Biochemist: Which surface of the target does this minibinder cover? The target is a bacterial toxin of the type II toxin-antitoxin HicA family: MTSGLPVLSGRKVVRILEKFGWQVVRQSSSHIIMVKEGEAVTLSVPDHYEVAKGTLRSLIRSAGLTVEQFVSAI

The starting binder is: LKEKYLKKFEKIMKELIKAAPEAETKVLTLYLSIETAIKKGKVLKHAEKLDQMANENIEDAKKAGKKKLKNLYIKMRKAFREYVKKIS

Structural biologist: It covers strands bearing the toxin's Arg26, His31, Ile33, Leu43, Ser44 and Pro46, a loop from Ala40 to Thr42, and a helical face including Ser58 and Arg61. The binder uses its second and third helices. All structures and outcomes here are model predictions, untested by experiment.

Biochemist: Each variant builds on the best design so far, the template. What does Glu24Ala/Thr29Leu/Leu50Tyr do?

Structural biologist: Predicted binding is much weaker. In the second helix, Glu24 rests against the target's His31, while Thr29 touches its Leu43 and hydrogen-bonds to its Ser44 backbone. Leu50, in the third, only grazes the toxin's Ala40. The variant has no reliable placement. Losing the threonine hydroxyl may matter, but the three substitutions cannot be separated.

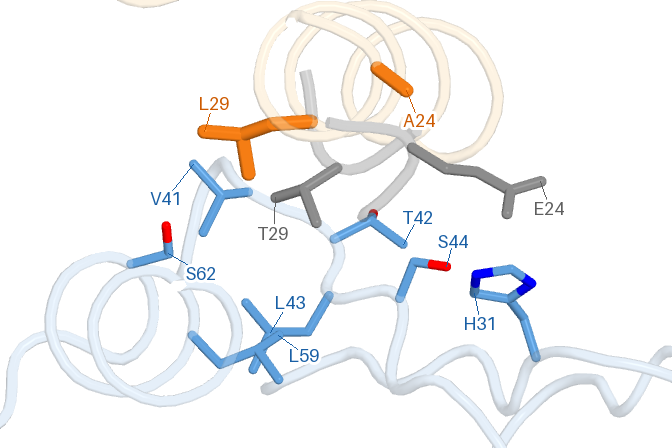
Thr29Leu and Glu24Ala near the target's His31, Leu43 and Ser44, with old side chains gray, new ones orange and target residues blue. Here and below, any dashes link polar atoms that lie close in one sampled model; some don't hold up in repeat predictions, and the text doesn't count them.

Biochemist: What about Ser33Glu, in the second helix?

Structural biologist: It is expected to reduce affinity sharply. The binder's serine lies against the target's Val41 and hydrogen-bonds to its Thr42 backbone. With glutamate, docking is uncertain, perhaps because a long, charged side chain fits poorly so near a backbone.

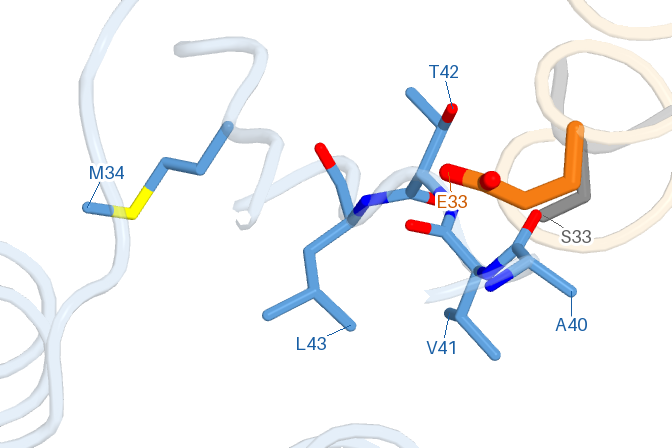
Ser33Glu laid onto the earlier pose, beside the target's Val41 and Thr42.

Biochemist: And Ser33Leu?

Structural biologist: Again, predicted binding is far weaker, with no dependable pose. Leucine is uncharged, so the likelier shared problem is extra bulk or loss of the serine hydroxyl.

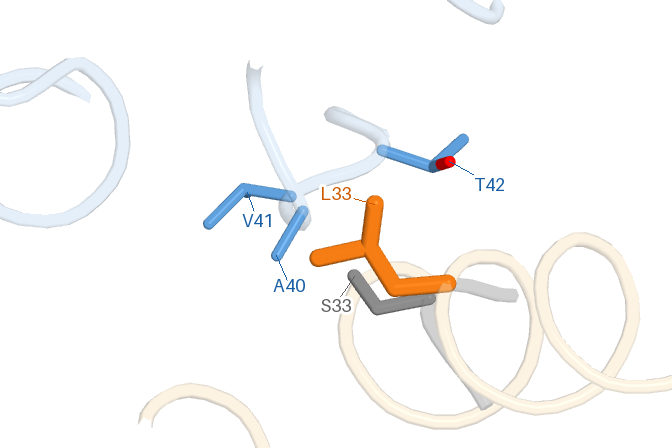
Ser33Leu laid onto the earlier pose, near the target's Ala40, Val41 and Thr42.

Biochemist: How does Glu24Tyr fare?

Structural biologist: Predicted binding is weaker. The glutamate's contact with the toxin's His31 gives way to an unresolved interface. A carboxylate may suit that histidine better than a large aromatic ring does.

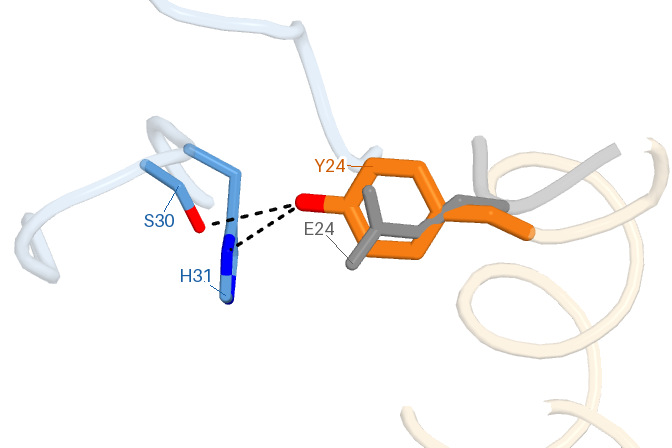
Glu24Tyr beside the target's Ser30 and His31.

Biochemist: What happens with Lys26Asn/Leu28His/Glu35Asp, all in the second helix?

Structural biologist: Expected affinity is about the same. Lys26 packs against the target's Ser58, near its like-charged Arg61, whereas asparagine only brushes Ser58. Leu28 leans on the toxin's His31, while histidine skims His31 and Ser44. The shorter Asp35 loses the salt bridge to the target's Arg26, and the binder's Glu56 gains contact with Arg61. Relief of repulsion might offset the losses. The template stays.

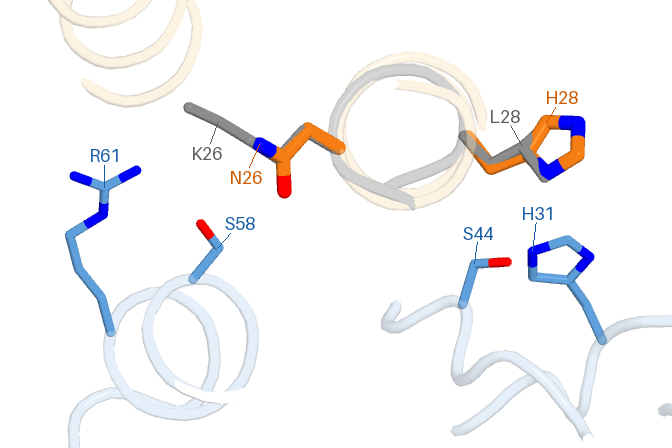
Leu28His and Lys26Asn with the target's His31, Ser44, Ser58 and Arg61.

Biochemist: And Asp60Asn, in the third helix?

Structural biologist: This is expected to enhance affinity, and it becomes the template. Aspartate forms a salt bridge with the target's Arg61, yet asparagine has no lasting contact. The binder's Leu28 gains the toxin's Ser44, while Thr29 loses its Leu43. These contacts do not explain the improvement.

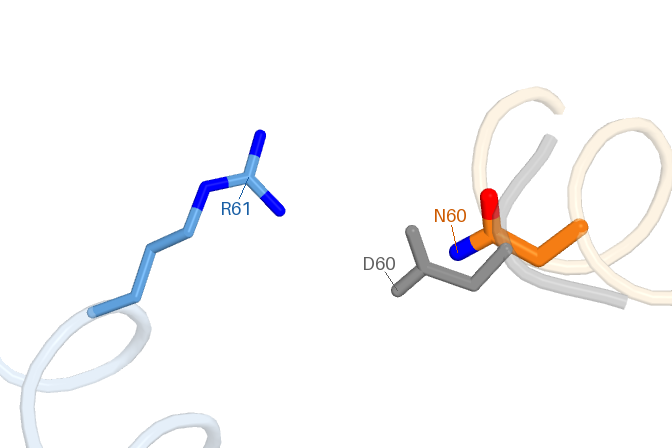
Asp60Asn near the target's Arg61.

Biochemist: What does Lys26His/Thr29Asn/Lys40Tyr do to that template?

Structural biologist: It makes predicted binding much weaker. Here the binder's Lys26 just reaches the target's Ser58, Thr29 lightly touches its Val41, Thr42, Ser44 and Ser62, and Lys40, also in the second helix, has no steady partner. The variant cannot be placed confidently, and those faint contacts do not reveal why.

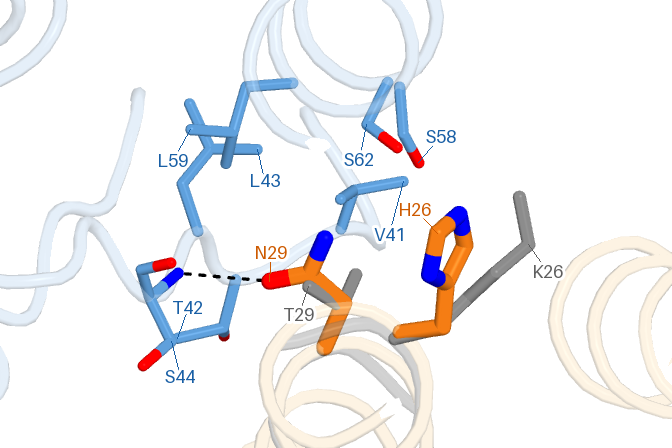
Thr29Asn and Lys26His near the target's Thr42, Ser44, Ser58 and Ser62.

Biochemist: How about Lys26Glu/Leu32Met/Leu50Thr?

Structural biologist: The combination is expected to reduce affinity. In the second helix, Met32 keeps leucine's packing against the target's Ile33 and Thr42. The binder's Glu26 and Thr50 lose their light contacts with the toxin's Ser58 and Ala40, and Leu28 leaves its Ser44. Small losses may add up.

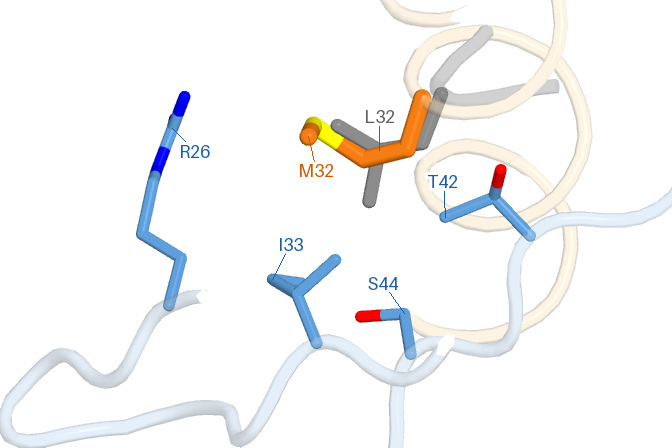
Leu32Met near the target's Arg26, Ile33 and Thr42.

Biochemist: What is the result for Ser33Lys/Glu56Pro?

Structural biologist: Far weaker predicted binding. The template's Ser33 bonds to the toxin's Thr42 backbone, and Glu56 pairs with its Arg61. The variant has no trustworthy pose. Lysine adds bulk at 33, and proline may disrupt the third helix, so either could be responsible.

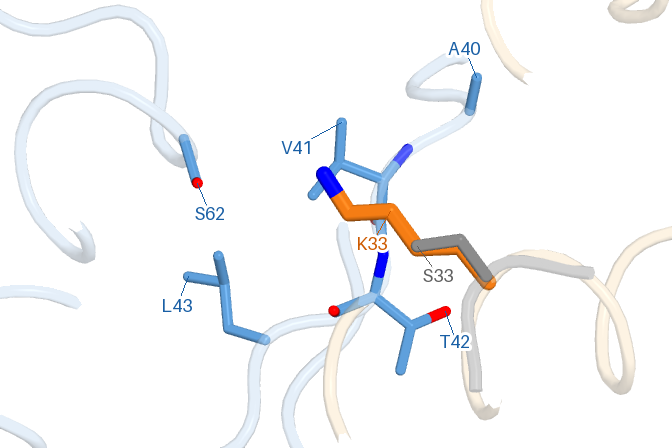
Ser33Lys laid onto the earlier pose, near the target's Val41, Thr42 and Leu43.

Biochemist: And Glu24Leu/Thr29Ser/Glu35Asn?

Structural biologist: Together they are expected to reduce affinity greatly. Glu24 hydrogen-bonds to the target's His31 in this template, Thr29 makes glancing contacts, and Glu35 pairs with the target's Arg26. Afterwards the arrangement is uncertain. Removing both acids plausibly costs two polar anchors, though the lost threonine methyl may also count.

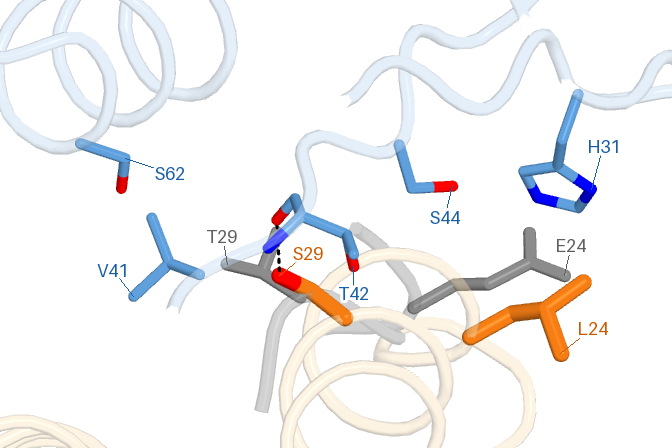
Thr29Ser and Glu24Leu near the target's His31, Thr42 and Ser44.

Biochemist: What comes of Leu28Pro/Leu32Pro?

Structural biologist: Predicted binding becomes much weaker. Leu28 covers the toxin's His31 and Ser44, and Leu32 its Ile33 and Thr42. No convincing complex emerges with the prolines, which lack backbone amide hydrogens and probably distort the second helix.

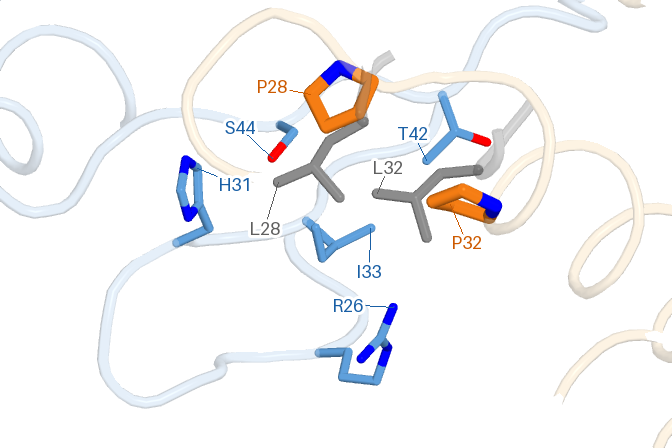
Leu32Pro and Leu28Pro opposite the target's His31, Ile33, Thr42 and Ser44.

Biochemist: What about Glu35His/His46Gln?

Structural biologist: This pair is expected to reduce affinity considerably. Glu35 bridges to the target's Arg26, and His46, in the binder's third helix, rests on the target's Ala40. The variant's position is undetermined. Losing that bridge was tolerated alongside other changes, so it may not be the whole reason.

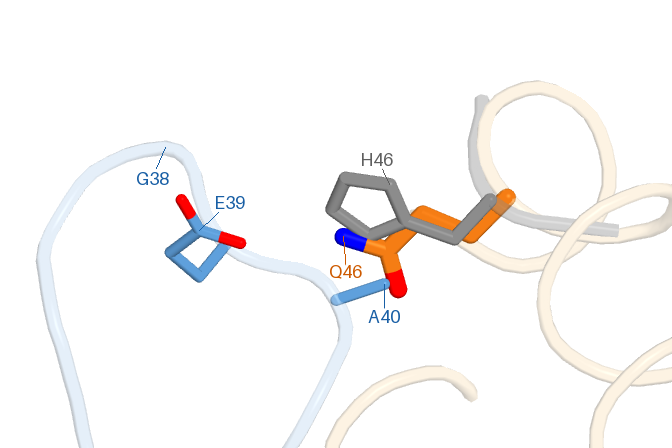
His46Gln near the target's Gly38, Glu39 and Ala40.

Biochemist: And Thr25Ser/Lys26Gln, in the second helix?

Structural biologist: Predicted binding is much stronger, making this the template. Thr25 lies against the target's Thr55 and Leu59, whereas serine hydrogen-bonds to its Ser44 backbone and touches its Pro46. Gln26 packs on the toxin's Ser58, which lysine only brushed. The binder's Thr29 regains Leu43 and its bond to the Ser44 backbone, although Leu28 loses Ser44 and Thr36 loses a hydrogen bond to the target's Thr42. The smaller serine and neutral glutamine may let the helix seat better, but neither earns the credit alone.

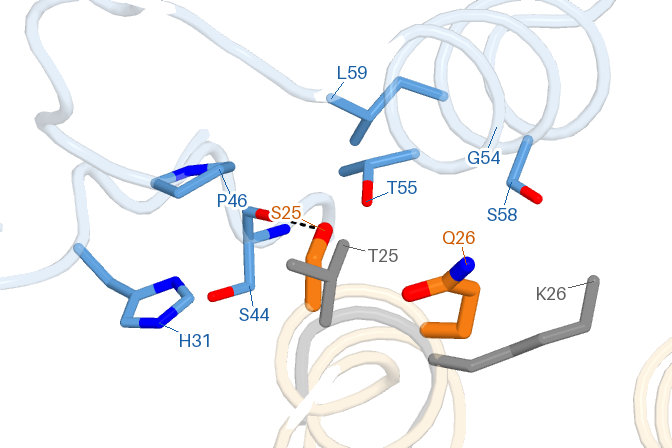
Thr25Ser and Lys26Gln with the target's Ser44, Pro46, Thr55, Ser58 and Leu59.

Biochemist: How does Leu28Gln/Thr36Ser/Glu56Trp compare?

Structural biologist: It is expected to enhance affinity and takes over as the template. Gln28 trades leucine's packing on the target's His31 for a hydrogen bond to its Ser44. Position 36, in the second helix, still only skims the toxin's Thr42. Trp56 replaces a salt bridge to its Arg61 with packing, and aromatic rings often suit arginine. Either new interaction could contribute.

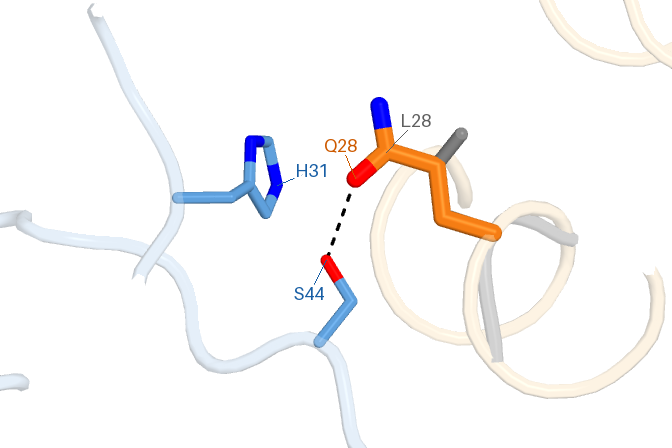
Leu28Gln beside the target's His31 and Ser44.

Biochemist: What does Leu32Trp do?

Structural biologist: It leaves predicted binding far weaker. Leucine sits on the target's Ile33 and Thr42, while tryptophan keeps Thr42, loses Ile33 and reaches Arg26. The ring seems too large for this patch.

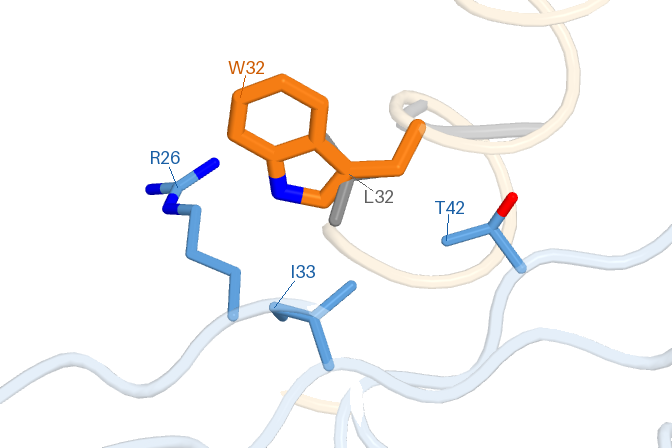
Leu32Trp with the target's Arg26, Ile33 and Thr42.

Biochemist: And Ser36Val?

Structural biologist: Predicted binding is essentially unchanged, so serine stays. Both side chains merely graze the toxin's Thr42, suggesting that little depends on this hydroxyl.

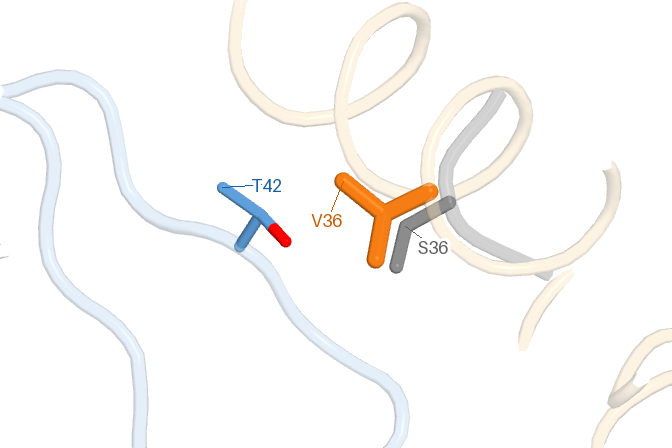
Ser36Val beside the target's Thr42.

Biochemist: What about Leu32Tyr/Lys49Tyr/Trp56Asp?

Structural biologist: A large drop in affinity is expected. Tyr32 keeps the target's Ile33 and Thr42 and adds its Arg26. In the third helix, Tyr49 adds the toxin's Val41 to lysine's contact with Ala40, while Asp56 loses Arg61. Crowding at 32 or loss of the tryptophan could outweigh the added contacts.

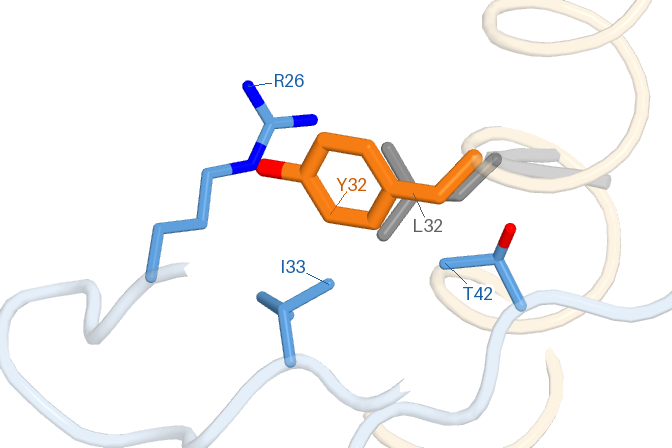
Leu32Tyr with the target's Arg26, Ile33 and Thr42.

Biochemist: And Glu24Asp?

Structural biologist: Expected affinity hardly moves. Aspartate keeps the packing on the target's His31 and adds a hydrogen bond, suggesting that either acid serves. Glutamate is retained.

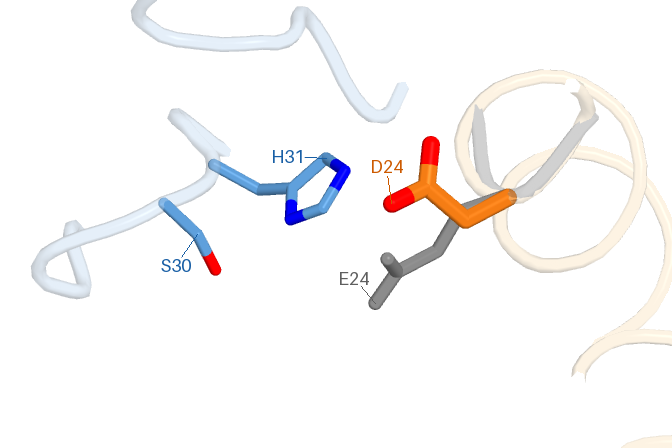
Glu24Asp near the target's Ser30 and His31.

Biochemist: Which design is best overall?

Structural biologist: The one carrying Thr25Ser/Lys26Gln/Leu28Gln/Thr36Ser/Glu56Trp/Asp60Asn. Its predicted binding is much stronger than the starting binder's, and its interface is modelled with confidence: LKEKYLKKFEKIMKELIKAAPEAESQVQTLYLSIESAIKKGKVLKHAEKLDQMANWNIENAKKAGKKKLKNLYIKMRKAFREYVKKIS

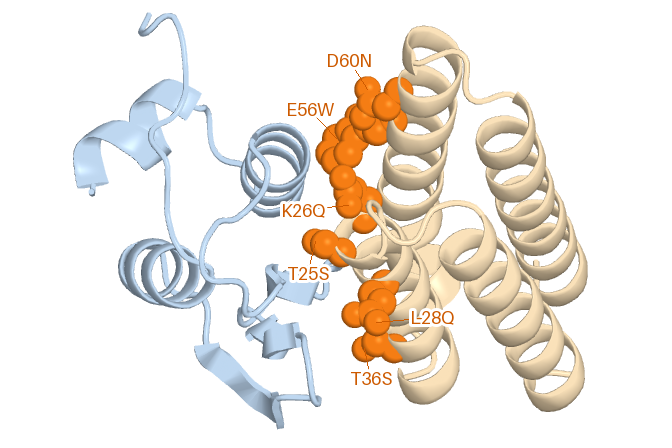
The final complex, with the target pale blue, the binder pale orange and the substituted side chains as orange spheres.

Biochemist: So what does this target want from a binder?

Structural biologist: The predictions favor small hydroxyl side chains facing its exposed backbone: the binder's Ser25 and Thr29 at the toxin's Ser44, and Ser33 at its Thr42. They favor an acid at binder position 24 beside the target's His31, and leucine at 32 over its Ile33. Glutamines at 26 and 28 meet the toxin's Ser58 and Ser44, and Trp56 covers its Arg61, although each arrived with other substitutions. Neutral asparagine is preferred to aspartate at 60. The binder's His46, Lys49 and Met53 complete the interface at the target's Ala40 and Val41.

The predictions argue against larger residues at binder position 33, aromatic rings at 24 or 32, and prolines within the contacting helices.